# Nanobody CDR2 and CDR3 against a bacterial MoaD/ThiS family protein

The target is a MoaD/ThiS family protein from Bacteria, possibly one domain of a longer chain: MSAGTLAAGTPAAGLVRVTLPAALTEFTGGRSTVDVPGAPAPVGDILAALGAAHPGVRDRLITERGHLRPHVNIFVDGENIRFLSGLDTPVTDGAELVVLPAVSGG

The starting binder is a nanobody, its residues numbered straight along the chain: QVQLVESGGGLVQAGGSLTLSCVASGRTSSIIAMGWFRQAPGKEREFVAAISLRRGSTNYADSVKGRFTISRDDAKNTVYLQMNSLKPEETAVYYCAAEAFDYSRGYILPYIYWGQGTQVTVSS

In silico complex, binder last:
Amino acid sequence: MSAGTLAAGTPAAGLVRVTLPAALTEFTGGRSTVDVPGAPAPVGDILAALGAAHPGVRDRLITERGHLRPHVNIFVDGENIRFLSGLDTPVTDGAELVVLPAVSGG
Amino acid sequence: QVQLVESGGGLVQAGGSLTLSCVASGRTSSIIAMGWFRQAPGKEREFVAAISLRRGSTNYADSVKGRFTISRDDAKNTVYLQMNSLKPEETAVYYCAAEAFDYSRGYILPYIYWGQGTQVTVSS
């Protein structure tokens, strides 16, 4: 099989576009949307990659015991993962992951 | 801003079936999920089932999995709860509820709209 180097500099890793709430943009240099490599992978692995690239973000989303924090909602391609497999939900190459807070009415 | 009206409650024998309906009206474009909760006398309100209005995925309490089915009819702004193999301990007031997204503030408002409830009584 071809042993050539990818001369165009194109990485093989799949990207996931992650959109973060305003409260977390201090950890991403002010960006509300970042691209995270590693797809396909479960949501939990994508969040770990996000936290590795942007220290501090994972702690705001996941408890020390590895559970999603109660007021944090994560959508994969427009569907809340609570309707899917939670942090085990598969994320495909090119997917969109949106992190949103929930707020009790006032 | 959003009104939810339940119907279909009543008296049914144990082992029987019942279908509940919930019609949403008003500014329903903000609604992203609808669900059913129930409250038996002297107990806290508990989650039963929910359906995403974006992609139609469903979620159920463990106690009702395999016996209850939630579904939707977008043309009628209606969500249904088909309840099969009903048990006497499922006697309760069943409430429809809706979760909204606040587009101006960018956050989810979990189950902020509620119906008045419909009584389901399962006789032994």

Every structure and every outcome below was computed by a model, and none has been checked at the bench.

## Ser52 in CDR2, Tyr107 and Ile108 in CDR3

The first round made two edits at once, Ser52Phe/Tyr107Met. In the starting design, the binder's Ser52, in CDR2, hydrogen-bonded to the target's Glu79 and lay against the target's Phe83. The binder's Tyr107, in CDR3, rested on the target's Pro101 and Val103. The double variant scored far below the starting design, which stayed the running best. The model did not settle on a trustworthy pose, so there are no new contacts to read. One likely factor is that phenylalanine's side chain cannot hydrogen-bond to Glu79 as serine did, but the edits came together and the blame can't be divided.

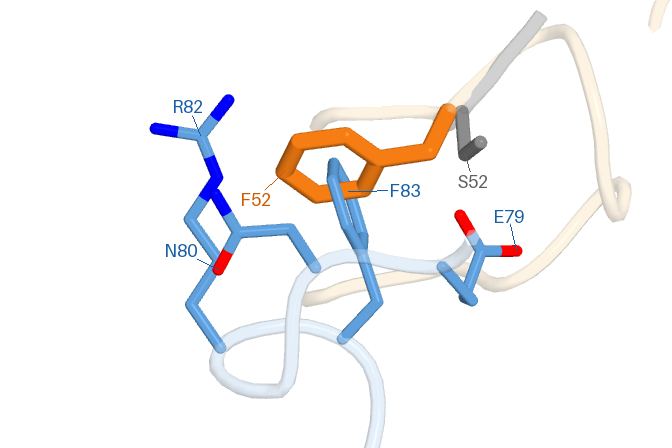
Ser52Phe laid onto the earlier design's pose, with the old side chain gray, the new one orange and the target's Glu79, Asn80, Arg82 and Phe83 blue. Throughout, dashed lines are the polar contacts of just the one model drawn; the discussion ignores those that don't recur across predictions.

The next round returned to position 107 alone, with Tyr107Val. The old tyrosine was the one just described, sitting on the target's Pro101 and Val103. This edit scored above the running best and replaced it. Valine kept contact with the same two target residues, so the contact list alone doesn't explain the gain. A plausible reading is that a small, fully nonpolar side chain suits a proline and a valine better than a large ring carrying a hydroxyl.

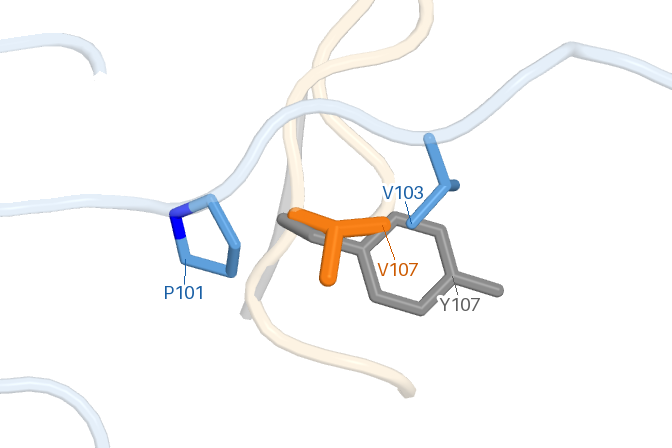
Tyr107Val beside the target's Pro101 and Val103.

Next door in CDR3, Ile108Val was tried. The binder's Ile108 lay against four target residues, Asn73, Phe75, Leu100 and Ala102, while its backbone hydrogen-bonded to the backbone of the target's Pro101 and Val103. Taking away a single carbon was strongly disfavored by the calculation, and the running best did not change. Yet valine kept every one of those contacts, backbone hydrogen bonds included. The list therefore doesn't account for so large a drop; perhaps the shorter side chain simply covers the nonpolar surface less well.

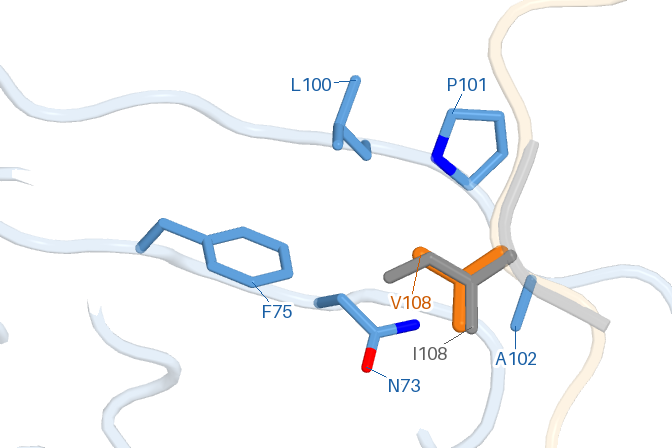
Ile108Val among the target's Asn73, Phe75, Leu100, Pro101 and Ala102.

## The CDR2 turn, Ala50 and the CDR3 hydrophobic pair

Attention moved to CDR2 with Arg55Trp. The binder's Arg55 used its side chain to hydrogen-bond to the backbone of the target's Asp77, and it also lay along the target's Glu79. By the model's estimate this variant was worse than the running best, so it was dropped. Tryptophan itself held on to both of the arginine's contacts. The losses were in its neighbors: the binder's Arg54 came away from the target's Phe75, and Ser57 lost a backbone hydrogen bond to Glu79. Tryptophan's bulk may have disturbed the residues around it.

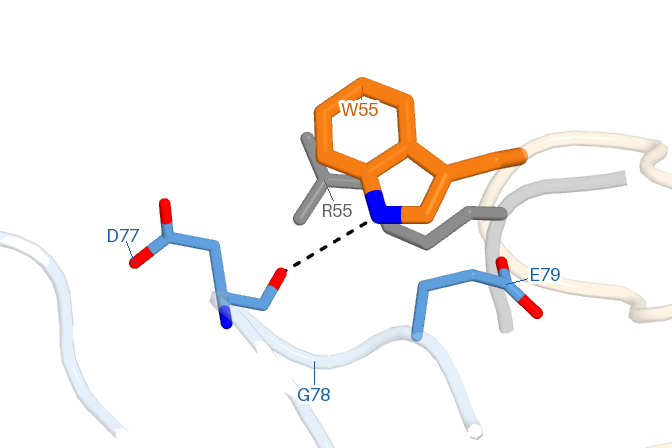
Arg55Trp near the target's Asp77, Gly78 and Glu79.

The following round paired two CDR3 edits, Val107Leu/Ile108Met. Val107 was resting on the target's Pro101 and Val103. Ile108 covered the target's Asn73, Phe75, Leu100 and Ala102 and held its backbone hydrogen bonds to Pro101 and Val103. The pair landed far below the running best, which was kept. The predicted pose was too uncertain to say where either new side chain went. Both replacements are nonpolar, so lost hydrophobic character is not the obvious culprit; their longer, more flexible side chains may fit less well. Which edit did more harm is unknown.

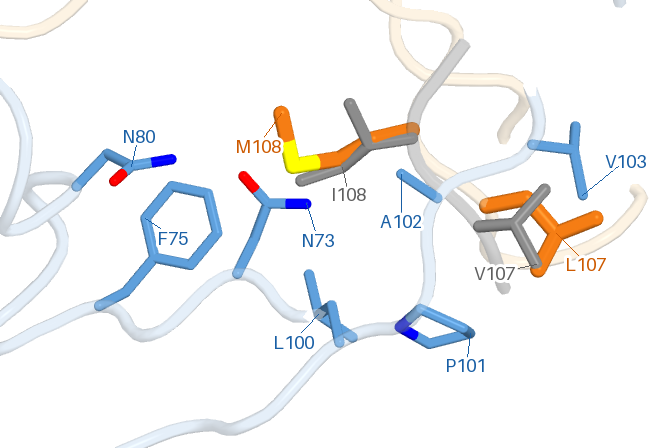
Ile108Met and Val107Leu, with the target's Asn73, Phe75, Asn80, Leu100, Pro101, Ala102 and Val103.

Then came Ala50Trp. The binder's Ala50, in CDR2, lay directly against the target's Phe83. Putting the largest natural side chain there was heavily disfavored by the calculation, and the design carried forward stayed as it was. No reliable placement came out for the tryptophan. Aromatic residues often pair well, but here the sheer increase in size probably outweighed that.

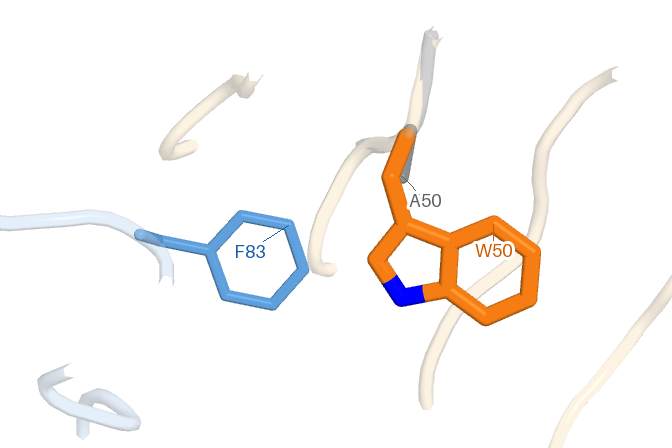
Ala50Trp laid onto the earlier design's pose, with the target's Phe83.

Tryptophan at 55 was tried again, this time with a smaller neighbor: Arg54Ala/Arg55Trp. In the running best, the binder's Arg54 rested on the target's Phe75 and its side chain hydrogen-bonded to the backbone of the target's Gly78. Arg55 had its side-chain hydrogen bond to the backbone of Asp77 and its contact with Glu79. Together the two edits scored above the running best and became the new one. Ala54 made only light contact with the target's Gly78 and Glu79. Trp55 kept the bond to the Asp77 backbone, lay against Asp77, Glu79 and Leu84, and added a hydrogen bond from its own backbone to Glu79. Ser57's backbone bond to Glu79 was lost. Since Arg55Trp had fallen short beside Arg54, the small alanine probably gives the tryptophan room. Arg54Ala was never tried alone.

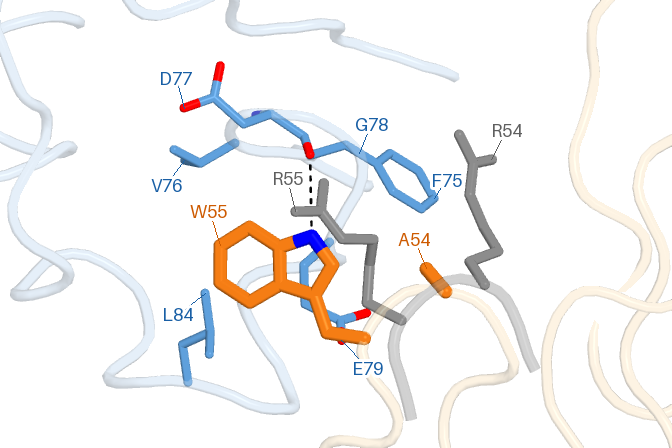
Arg55Trp and Arg54Ala near the target's Phe75, Val76, Asp77, Gly78, Glu79 and Leu84.

## Position 107 again, and CDR2 from 54 to 57

Val107Gln asked whether a polar side chain could work at position 107, where valine was touching the target's Pro101 and Val103. The answer from the model was a score below the running best, by a plain margin though not a collapse, and valine stayed. Glutamine remained against Val103 but no longer reached Pro101 closely. That fits a simple inference: a polar amide gains little from two nonpolar neighbors.

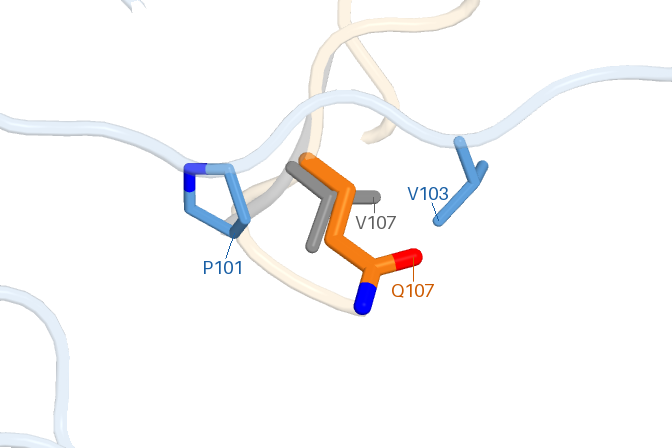
Val107Gln beside the target's Pro101 and Val103.

The next round combined Gly56Val in CDR2 with Tyr111Phe in CDR3. Both old residues were peripheral, Gly56 making slight contact with the target's Glu79 and Tyr111 with the target's Arg82. Even so, the pair scored far below the running best and was not kept. The model gave no dependable pose to inspect. Glycine can adopt backbone shapes that valine cannot, so the loop itself may have suffered, but the round doesn't separate that from the loss of tyrosine's hydroxyl.

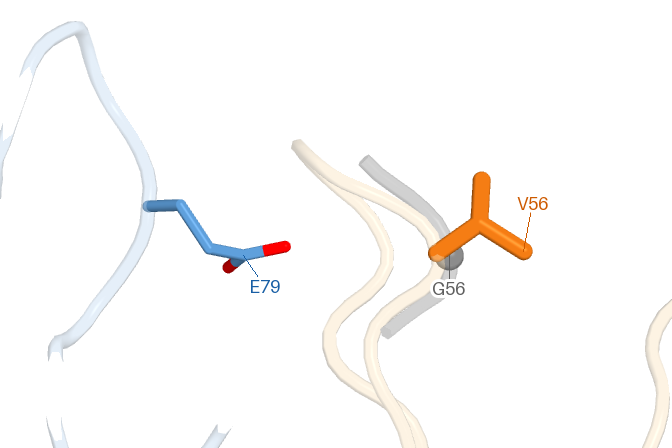
Gly56Val laid onto the earlier design's pose, with the target's Glu79.

Ala54Pro/Trp55Gly came next, at the two positions changed together earlier. Ala54 was in light contact with the target's Gly78 and Glu79. Trp55 did much more, lying on Asp77, Glu79 and Leu84, with a side-chain hydrogen bond to the Asp77 backbone and a backbone hydrogen bond to Glu79. The calculation put this variant far beneath the running best, which survived unchanged. Again the contacts could not be read with confidence. Glycine has no side chain to replace what tryptophan did, which is probably part of the story; proline's stiffness at 54 could be another part.

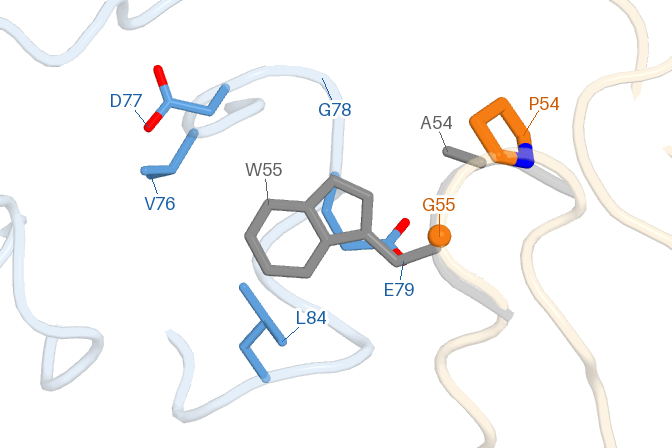
Trp55Gly and Ala54Pro laid onto the earlier design's pose, with the target's Val76, Asp77, Gly78, Glu79 and Leu84.

Ser57Leu was a single edit further along CDR2. The binder's Ser57 hydrogen-bonded to the target's Glu79 and lay against both Glu79 and Phe83. Leucine at this position was strongly disfavored, and serine was retained. The new side chain still touched Glu79 and Phe83 and even reached the target's Leu84, but the hydrogen bond to Glu79 was gone, and Trp55 lost its own bond to the Asp77 backbone. More nonpolar contact apparently did not make up for losing polar ones beside an acidic residue.

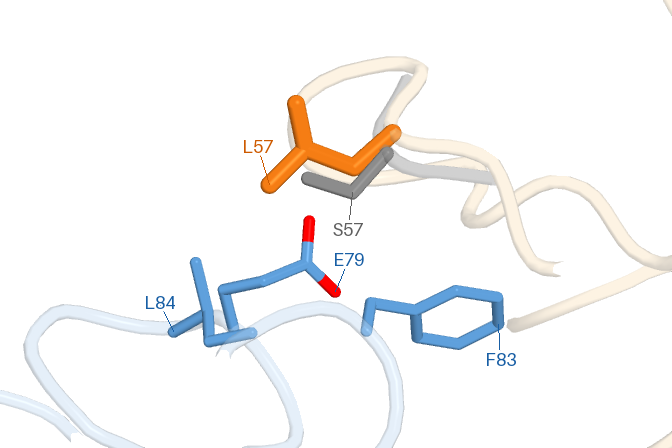
Ser57Leu near the target's Glu79, Phe83 and Leu84.

## Leu109 in CDR3 and its partners

Leu109Arg tested a charge in CDR3. The binder's Leu109 had only a light contact with the target's Val103. This variant dropped far below the running best, and leucine was kept. Arginine still brushed Val103 and added light contacts with the target's Gly105 and Gly106. Nothing in that list explains such a large fall. At most, one can note that the new positive charge found no acidic partner on the target.

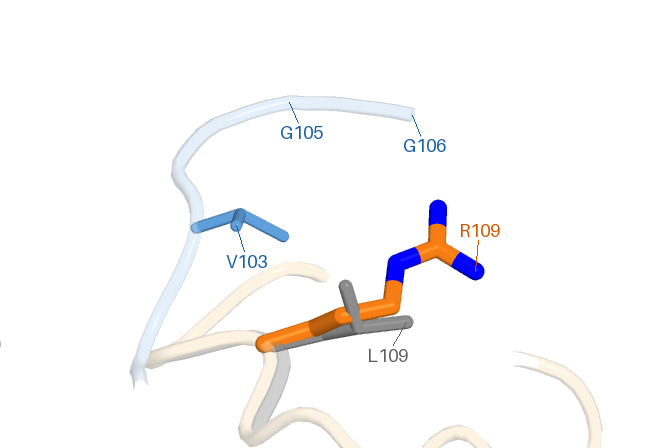
Leu109Arg near the target's Val103, Gly105 and Gly106.

Ser57Tyr/Leu109Met revisited two positions together. Ser57 still had its hydrogen bond to Glu79 and its contacts with Glu79 and Phe83, and Leu109 still grazed Val103. The model scored the combination well under the running best, so neither edit was carried forward. Tyr57 touched the target's Glu79, Phe83 and Leu84 without the hydrogen bond, while Met109 made the same slight contact as leucine. Meanwhile Trp55 lost its backbone hydrogen bond to Glu79 and its contact with Leu84. The bulky tyrosine may have displaced the tryptophan there, though methionine's share remains unknown.

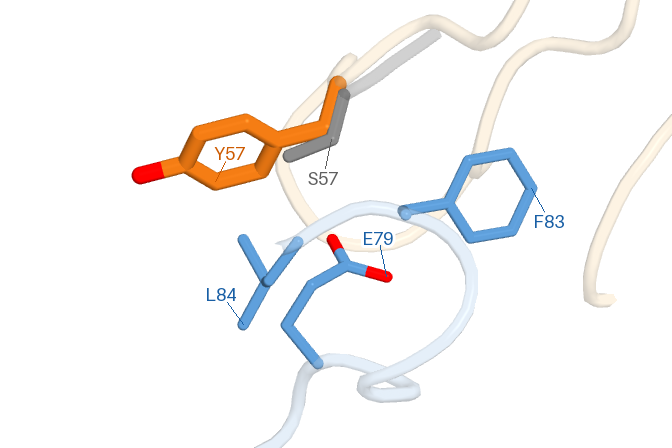
Ser57Tyr near the target's Glu79, Phe83 and Leu84.

Ile108Phe/Tyr111Phe then put two phenylalanines into CDR3. Ile108 had its familiar contacts with Asn73, Phe75, Leu100 and Ala102 plus the backbone bonds to Pro101 and Val103; Tyr111 lightly met Arg82. Here too the prediction was far worse than the running best, which stood. Phe108 reproduced all of the isoleucine's contacts and Phe111 the tyrosine's. The binder's Ile32 even gained contact with the target's Phe75, and Leu109 settled more firmly on Val103, while Ser57 lost its contact with the side of Glu79. Contacts don't explain this result; the larger ring at 108 may fit poorly, but the edits weren't separated.

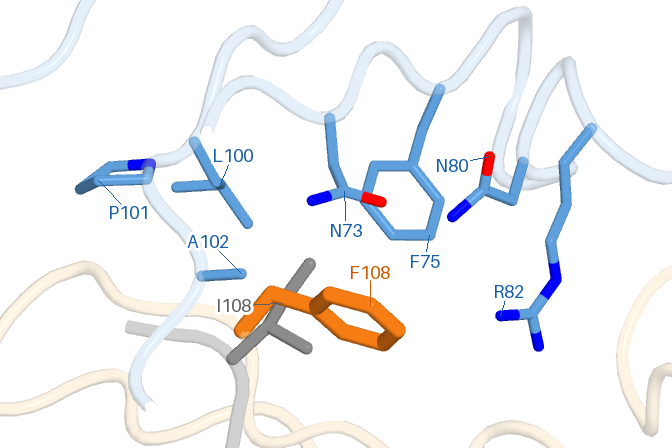
Ile108Phe near the target's Asn73, Phe75, Asn80, Arg82, Leu100, Pro101 and Ala102.

## The residues facing Phe83

Ala33Leu/Ile51Met enlarged one residue in CDR1 and swapped another in CDR2. The binder's Ala33 lay against the target's Phe83, and Ile51 made slight contact with it. The calculation strongly disfavored the pair, leaving the running best in place, and the pose was too doubtful to interpret. Extra bulk at 33 is a reasonable suspect, but Ile51Met may have contributed.

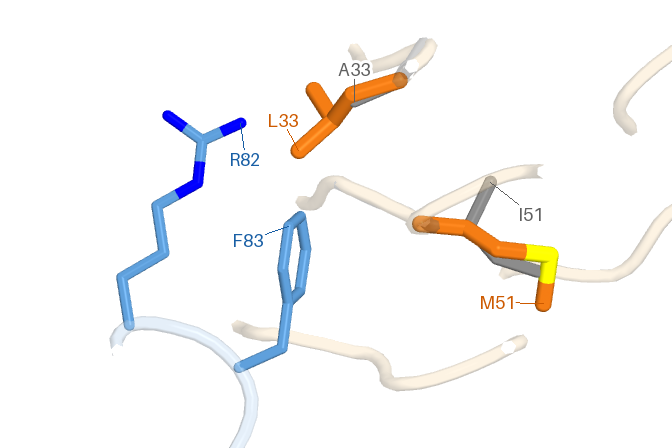
Ala33Leu and Ile51Met laid onto the earlier design's pose, with the target's Arg82 and Phe83.

Asn59Ile/Gly106Asn changed CDR2 and CDR3 together. The side chain of the binder's Asn59 hydrogen-bonded to the backbone of the target's Arg82 and lay against Phe83. The binder's Gly106 was in light contact with the target's Leu100 and Pro101. This pair was favored over the running best and took its place. Ile59 stayed on Phe83 but gave up the hydrogen bond; Asn106 made the same light contacts as glycine; Ser57 lost its contact along Glu79 while keeping its hydrogen bond. A nonpolar side chain suits Phe83, which may help, but the gain can't be assigned to either edit.

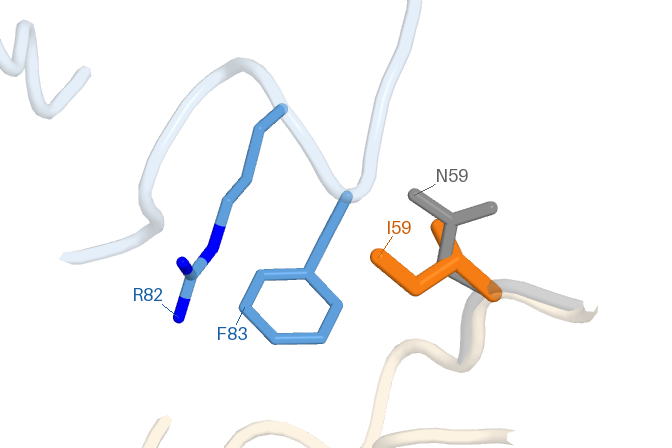
Asn59Ile near the target's Arg82 and Phe83.

Ser52Gly/Arg105Leu followed. Ser52 was still hydrogen-bonded to Glu79 and resting on Phe83, while Arg105, in CDR3, lightly touched Val103. The variant scored far below the running best and was set aside. Gly52 kept only slight contact with Glu79 and Phe83, and Leu105 had no lasting contact with the target, although Ser57 regained its contact with Glu79. Glycine has no side chain to make serine's hydrogen bond, a likely cost, with the effect of Arg105Leu unresolved.

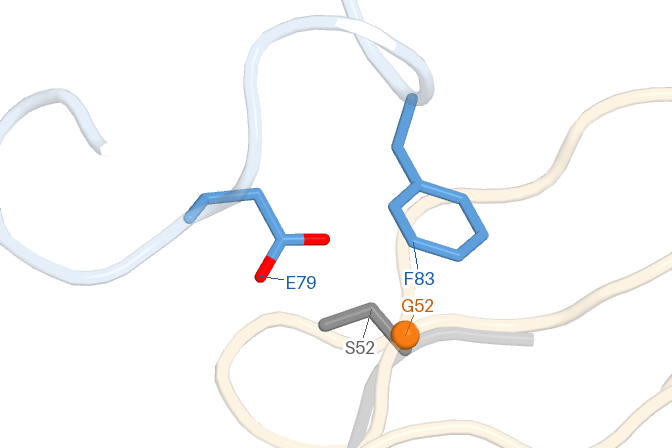
Ser52Gly near the target's Glu79 and Phe83.

The best design overall is therefore the one carrying Tyr107Val, Arg54Ala/Arg55Trp and Asn59Ile/Gly106Asn, predicted to be far better than the start: QVQLVESGGGLVQAGGSLTLSCVASGRTSSIIAMGWFRQAPGKEREFVAAISLAWGSTIYADSVKGRFTISRDDAKNTVYLQMNSLKPEETAVYYCAAEAFDYSRNVILPYIYWGQGTQVTVSS

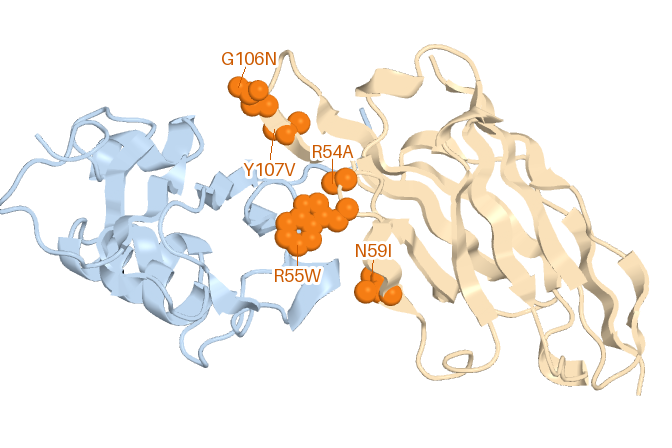
The whole final complex, target pale blue and binder pale orange, with the side chains that differ from the start as orange spheres.

## What this target wants from a binder

Against the target's Asn73, Phe75, Leu100 and Ala102, the predictions favor isoleucine at 108. Valine alone was much worse, and methionine and phenylalanine also failed, though each came with a second edit. At 107, beside Pro101 and Val103, a compact nonpolar valine did better than tyrosine or glutamine.

Around Glu79, small hydroxyl side chains look best. Ser57 kept its place against leucine, and against tyrosine in a paired round; Ser52 did so against phenylalanine and glycine, both in pairs. Trp55 is favored when residue 54 is a small alanine, but not beside Arg54.

Facing Phe83, keep Ala50 small, and probably Ala33 too. Isoleucine at 59 appears compatible with this surface, although its benefit is tied up with Gly106Asn.

Glu99 forms a salt bridge with the target's Arg82, Phe101 lies on Leu100, Pro110 on Ala102 and Ile112 on Gly105. None of these four was varied, so their value is inferred from contacts alone. The predictions advise against a charge at 109, and they give reason for caution with Gly56 and Tyr111, which were never tested singly. They also warn that an intact contact list does not guarantee a good score.